# Designing a minibinder against a DUF3764 protein

The target is a DUF3764 domain-containing protein from Rhodobacterales.

Target sequence: MKTQVMTFNISNTFEEWVESFDSHRELQAAAGMMPLFRGPHEDDPQKVCVVIQVEDDAKLAAFMAENEASILESGHLLHTTESNTYL

Starting binder: SLSLEEEDALFARARDIMKDMLAAGASAEEIAEALSEMPNFEEAYRALRGYYGFMPVYAPIFAALDREYRRRRRRRGLQ

Here is the predicted structure of the unmutated complex.
């Protein structure tokens, strides 16, 4: 089990983005992923933090590759993404 | 410094170069060389690394890009 802490900017509102993020819950569970947190930055509502517990980071990578189009459509600005792995 | 829109466009160009060349069978070194020729290579490198950098399929490309990025930083430090 690993924990990924991801931050990124969105092109829409947090309310719009989170609806899309939450709609993927069953796909995430099937991929061995459990979201622990999702929320906007205190001072910048278009900056989002997601904390996801994953069985391994290869499964997260596969999920992101398979769902890149829907991630883009959710408002996630891919170029702003920072990801750090914790044990 | 680039705006968010300019950074997004730069990322999209870099992503397309990387993915298209990989699909065409280019080596990791050929792909890294093509990306290193981009204006604003260092920004493109950081943007790609943030999203793709942990993905195993791109690992050889980022190994080559990491070497080029460090080389450019050393040259600037010698100025």
């Amino acid at each position: 089990m690993k924990t990924q802490v991801m931050t990124f900017n969105i092109s829409n509102t947090f309310e719009e983005w989170v609806e899309s993020f939450d709609s993927h819950r069953e796909l995430q569970a099937a991929a061995g992923m459990m979201p622990l947190f999702r929320g906007p930055h205190e001072d910048d509502p278009q900056k989002v933090c997601v904390v996801i517990q994953v069985e391994d980071d290869a499964k997260l990578a596969a999920f992101m590759a398979e769902n890149e189009a829907s991630i883009l459509e959710s408002g996630h600005l891919l170029h702003t993404t920072e990801s750090n792995t914790y044990l | 410094s680039l705006s968010l829109e300019e950074e997004d466009a730069l990322f999209a160009r870099a992503r397309d170069i990387m993915k298209d060349m990989l699909a065409a069978g280019a080596s990791a070194e050929e792909i890294a060389e093509a990306l290193s020729e981009m204006p604003n290579f260092e920004e493109a490198y950081r943007a790609l690394r943030g999203y793709y950098g942990f993905m195993p399929v791109y690992a050889p490309i980022f190994a080559a890009l990491d070497r080029e990025y460090r080389r450019r930083r050393r040259r600037r430090g010698l100025q």

Every structure and binding outcome here is a computer prediction, not a measurement.

## The loop and helix 4

Against the target, the F54R variant is predicted to perform better than the starting design. In the binder's loop, F54 rests on the target's L60, A61 and M64. Arginine only grazes A61 and the polar Q4, S83 and T85. Those polar neighbours may suit it, though such light contacts hardly explain the gain. This variant becomes the parent, the design that later changes build on.

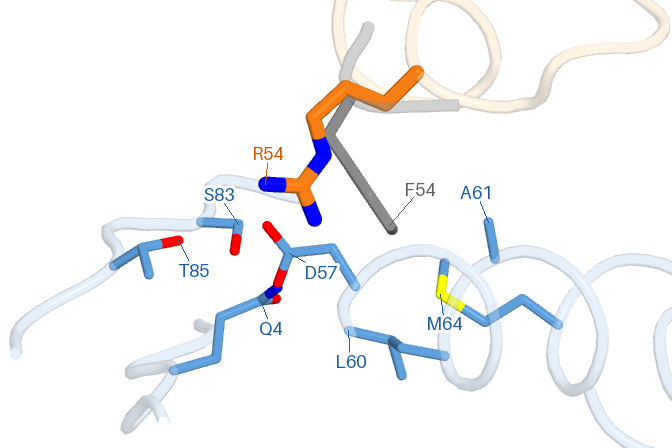
F54R near the target's Q4, A61, M64, S83 and T85, with the old side chain gray, the new one orange and target residues blue. Throughout, dashed lines are the polar contacts of just the one model drawn; the text counts only contacts that most of the models share.

The A64L variant is expected to bind far worse than the parent, and the model cannot place it with confidence. The binder's A64, in helix 4, makes no lasting target contact, so the larger leucine may instead disturb the binder's own packing.

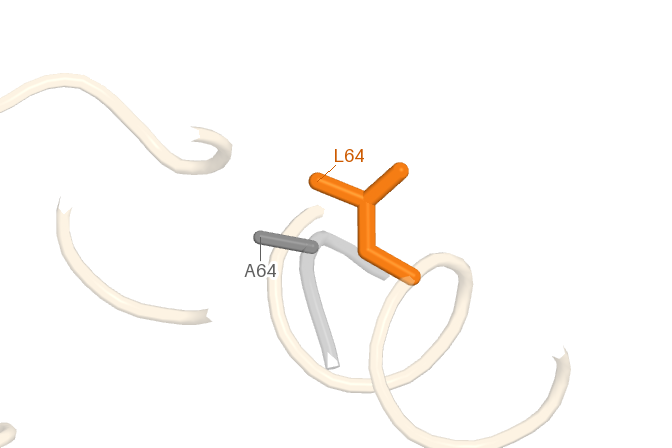
A64L, with no target residue close enough to draw.

With D8P/R54K/M55K, predicted binding is far looser, and no reliable complex emerges. In the parent, D8 of helix 1 hydrogen-bonds to the target's H79, and the loop's M55 lies against the target's M64 and A65. Proline could distort the helix, and K55 would bring charge to a nonpolar patch. R54K keeps its charge but cannot be judged separately.

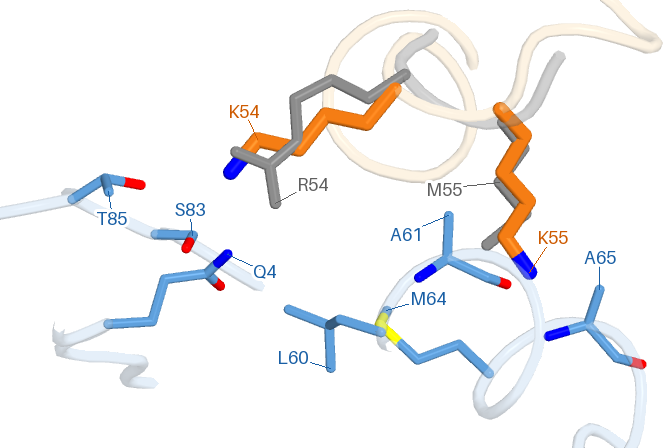
R54K and M55K laid onto the parent's pose, near the target's Q4, A61, M64 and A65.

The M55F variant is predicted to perform on par with the parent. Phenylalanine covers the same target residues, M64 and A65, suggesting that either large hydrophobic side chain will do. The binder's R54 gains hydrogen bonds to the target's Q4 and S83, while D8 loses its bond to H79. The parent keeps M55.

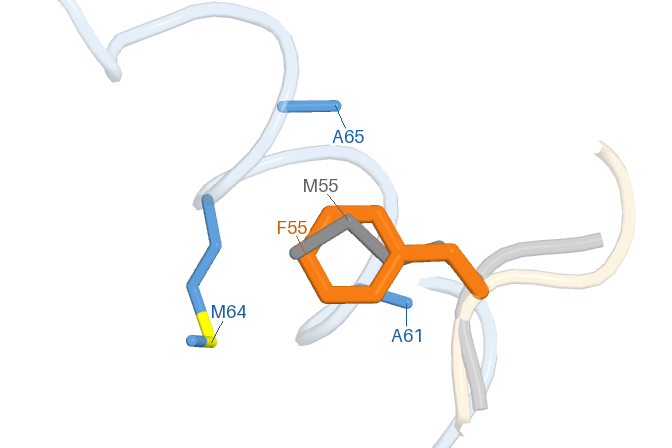
M55F beside the target's A61, M64 and A65.

## Helices 1 and 3, facing E68 and H79

The D8L/F11W/R15K variant binds far worse in the model, with no dependable pose. All three positions are in helix 1, where D8 bonds to the target's H79, F11 sits against L78 and H79, and R15 forms a salt bridge with E68. Leucine cannot make that hydrogen bond, tryptophan may be too bulky, and lysine has less reach. Any of these could contribute.

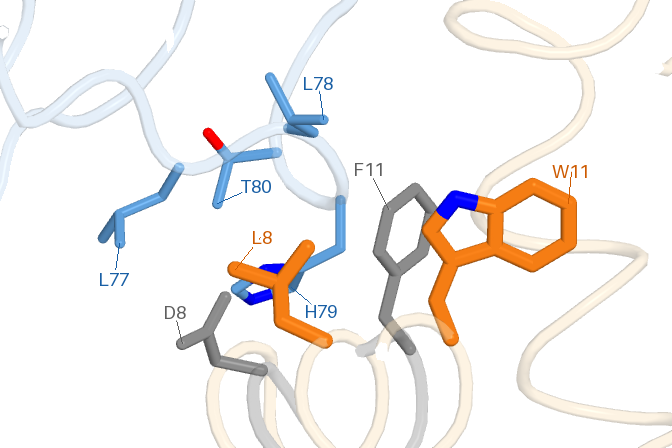
D8L and F11W laid onto the parent's pose, near the target's L77, L78, H79 and T80.

Making L4K/F11A/Y52F loosens predicted binding sharply and leaves the binder's position uncertain. The parent's L4 touches the target's H79, and Y52 in helix 3 hydrogen-bonds to E68. This variant puts a charge at the first contact, deletes the hydroxyl behind the second and removes F11's ring from L78 and H79, so the cause is hard to assign.

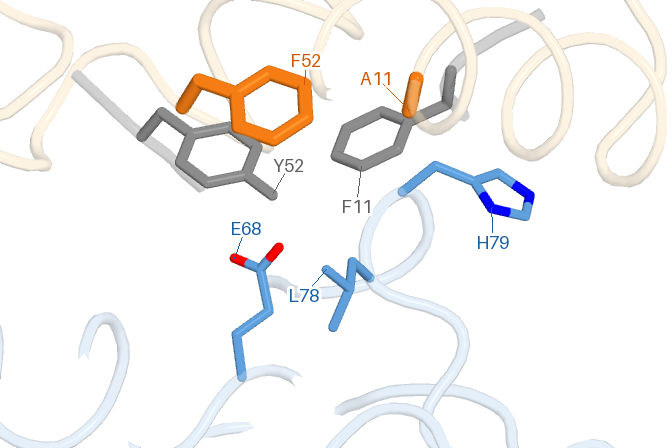
Y52F and F11A laid onto the parent's pose, near the target's E68, L78 and H79.

Against the target, L4Q/K19R/A47D is predicted to fare far worse than the parent, without a convincing pose. The binder's L4 and A47, from helices 1 and 3, both touch the target's H79, while K19 pairs with E68. Arginine preserves the charge, so polar groups replacing nonpolar packing around H79 are a plausible, untested explanation.

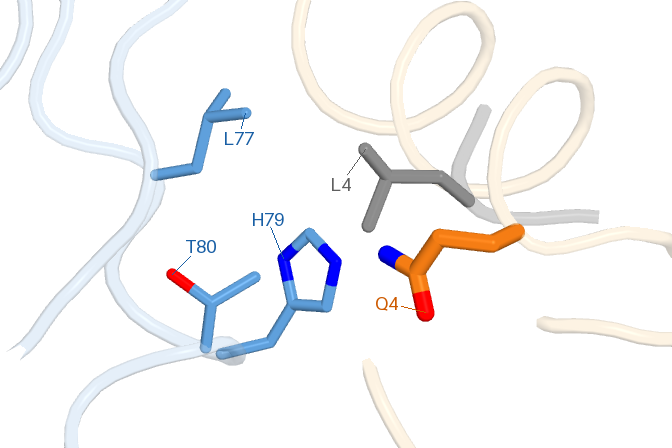
L4Q near the target's L77, H79 and T80.

The F11I/R15N/M55K variant is expected to bind far worse, and its docking is unresolved. It alters the parent's contacts across the interface, removing the ring on the target's L78 and H79, removing a charge paired with E68, and placing lysine where methionine meets M64 and A65. Both variants carrying M55K do badly, but neither isolates it.

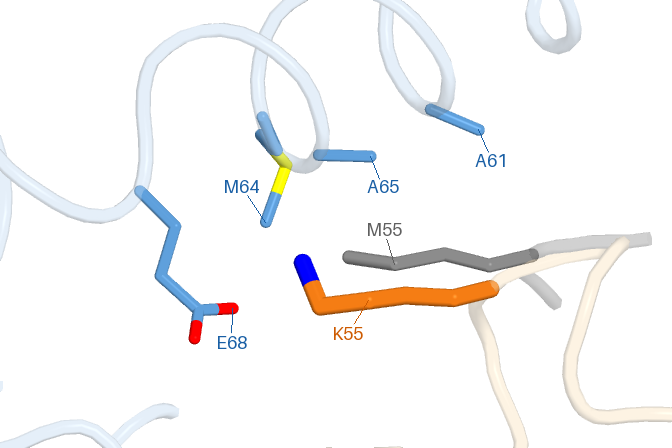
M55K laid onto the parent's pose, near the target's A61, M64, A65 and E68.

With R15L alone, the binder is predicted to hold the target more loosely. Arginine's salt bridge to the target's E68 disappears, and leucine finds no stable partner. The binder's Y51 and R54 pick up new contacts, but these apparently do not make up for the lost charge pair.

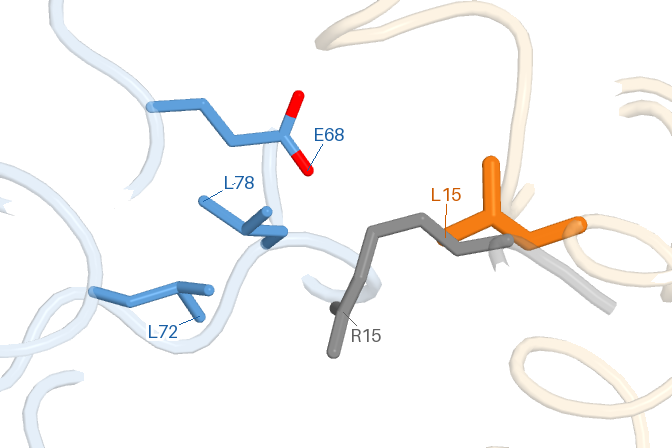
R15L near the target's E68, L72 and L78.

The D8E variant is predicted to perform worse than the parent. Glutamate still touches the target's H79 but loses aspartate's hydrogen bond. Meanwhile, the binder's R54 pairs with the target's D57 and comes close to the like-charged K2. M55F shed the same hydrogen bond without a net cost, so that loss may not be the whole explanation.

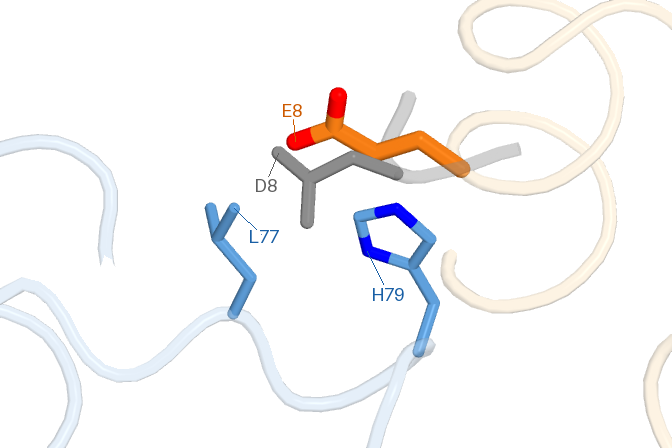
D8E beside the target's L77 and H79.

The L4I variant is expected to bind about equally well. Leucine's packing against the target's H79 gives way to a backbone hydrogen bond with the same residue. This end of helix 1 seems to accept either hydrophobic isomer, and the parent keeps L4.

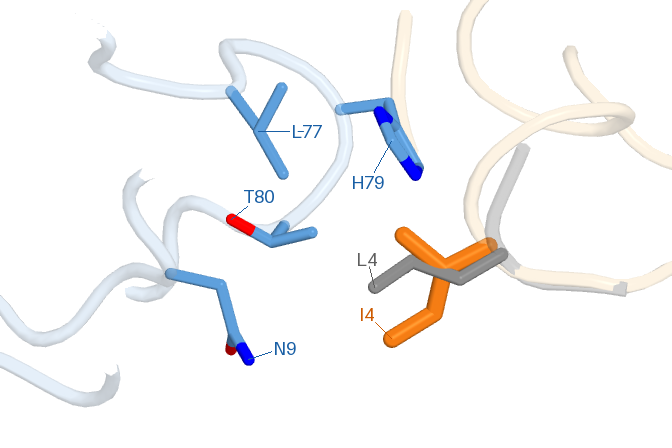
L4I near the target's N9, L77, H79 and T80.

With Y52H, modelled binding is far weaker, and no trustworthy pose remains. The binder's Y52 both lies against the target's E68 and hydrogen-bonds to it. Histidine can also donate a hydrogen bond, but it is shorter. Along with the earlier variant containing Y52F, this suggests that both tyrosine's reach and its hydroxyl matter.

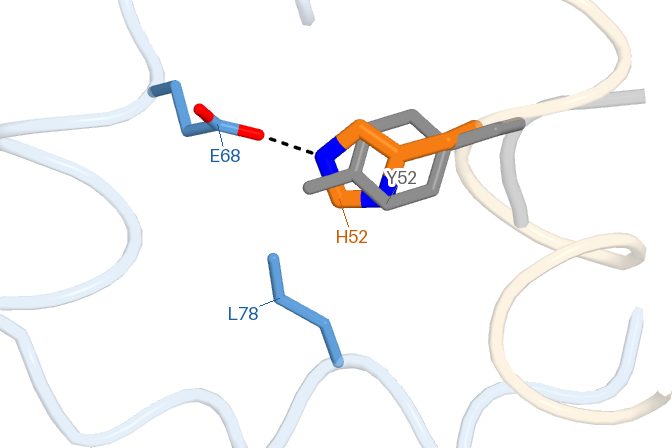
Y52H near the target's E68 and L78.

## The surface from A61 to T81

Against the target, A47F/M55F/R70A is predicted to outperform the parent. F47 offers a ring to the target's H79 where alanine offered a methyl group. F55 meets A61 and A65, where methionine met M64 and A65. Binder position 70, in helix 4, has no persistent target contact before or after.

Helix 1's contacts also shift: L4 reaches the target's N9, E7 hydrogen-bonds to H79, and D8 leaves H79 for L77. M55F made little difference alone, so A47F is an appealing explanation, but no variant isolates it. All three changes pass into the new parent.

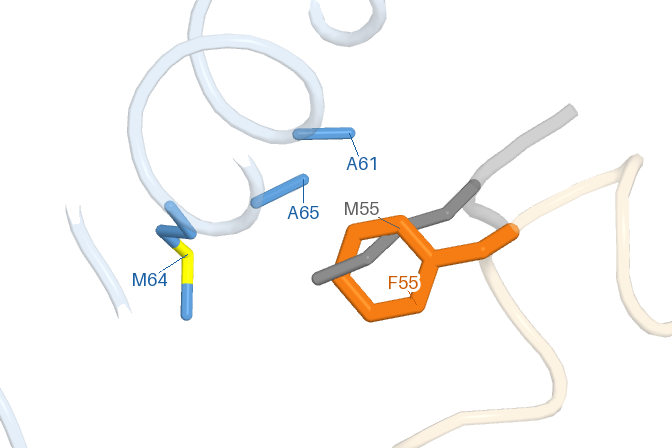
M55F beside the target's A61, M64 and A65.

The E7G variant is expected to bind better than this parent. Glutamate in helix 1 touches and hydrogen-bonds to the target's H79, whereas glycine only brushes it. The contacts do not explain the gain, though removing a side chain might ease crowding around H79. G7 is carried forward.

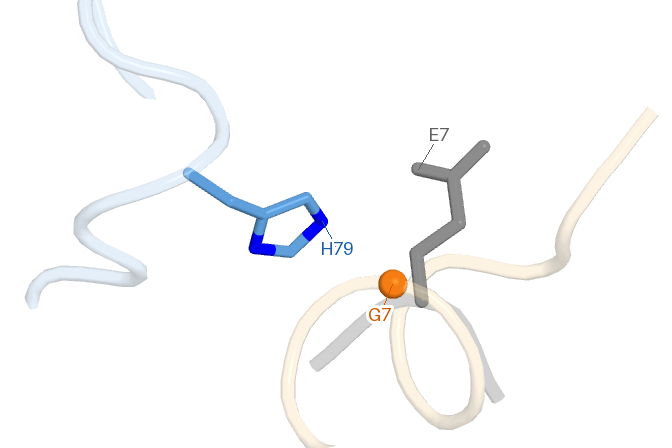
E7G beside the target's H79.

With R15K/K19A/F55V, predicted binding drops steeply, and the complex is poorly defined. In this parent, R15 only skims the target's E68, L72 and L78, while K19 holds the salt bridge to E68 and F55 spans A61, M64 and A65. Alanine cannot form that bridge, and valine offers much less surface. Either could matter, and R15K's share is unknown.

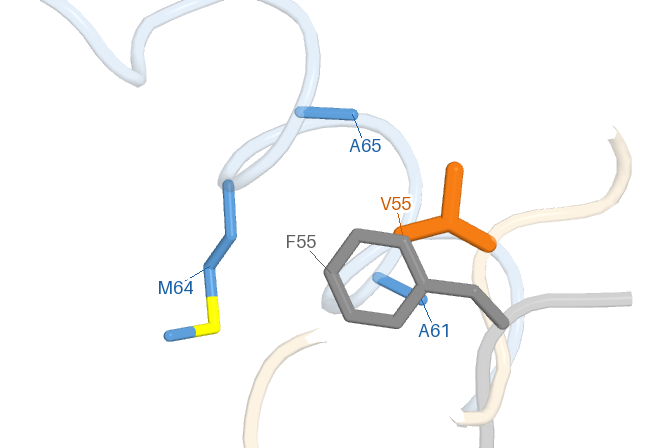
F55V near the target's A61, M64 and A65.

The Y51L variant is predicted to perform far worse than the parent and has no well-supported pose. The binder's Y51 extends from helix 3 to the target's M64, L78 and T81. Leucine is hydrophobic too, but probably lacks the length and flat face needed to span them.

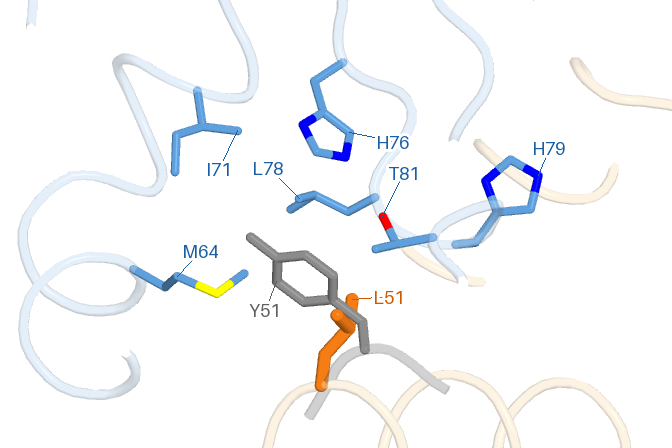
Y51L near the target's M64, I71, L78 and T81.

## What this target wants

The best design overall carries E7G/A47F/F54R/M55F/R70A. It is predicted to bind far better than the starting design, with a confidently modelled interface.

Final binder: SLSLEEGDALFARARDIMKDMLAAGASAEEIAEALSEMPNFEEAYRFLRGYYGRFPVYAPIFAALDREYARRRRRRGLQ

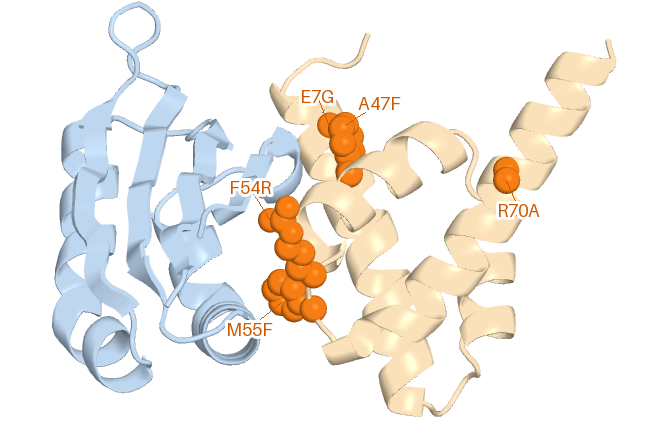
The final complex, with the target pale blue, the binder pale orange and side chains that differ from the start as orange spheres.

The predictions favor tyrosines at binder positions 51 and 52, one spanning the target's M64, L78 and T81, the other hydrogen-bonding to E68. They also favor positive charge near E68. K19 supplies the final salt bridge, and R15 beats leucine when tested alone.

Hydrophobic side chains complete the modelled interface: F11 on the target's L78 and H79, F47 on H79, L4 on N9 and L77, and F55 on A61, M64 and A65. In single changes, isoleucine serves as well as leucine at binder position 4, and phenylalanine as well as methionine at 55. Away from these main contacts, the predictions prefer arginine to phenylalanine at 54 and glycine to glutamate at 7.

The changes they most clearly discourage are shorter replacements for either tyrosine, leucine at binder position 64 and, less severely, glutamate at 8 or leucine at 15. Replacing F11 or putting charge at 4, 47 or 55 also looks risky, though that evidence comes only from combined changes.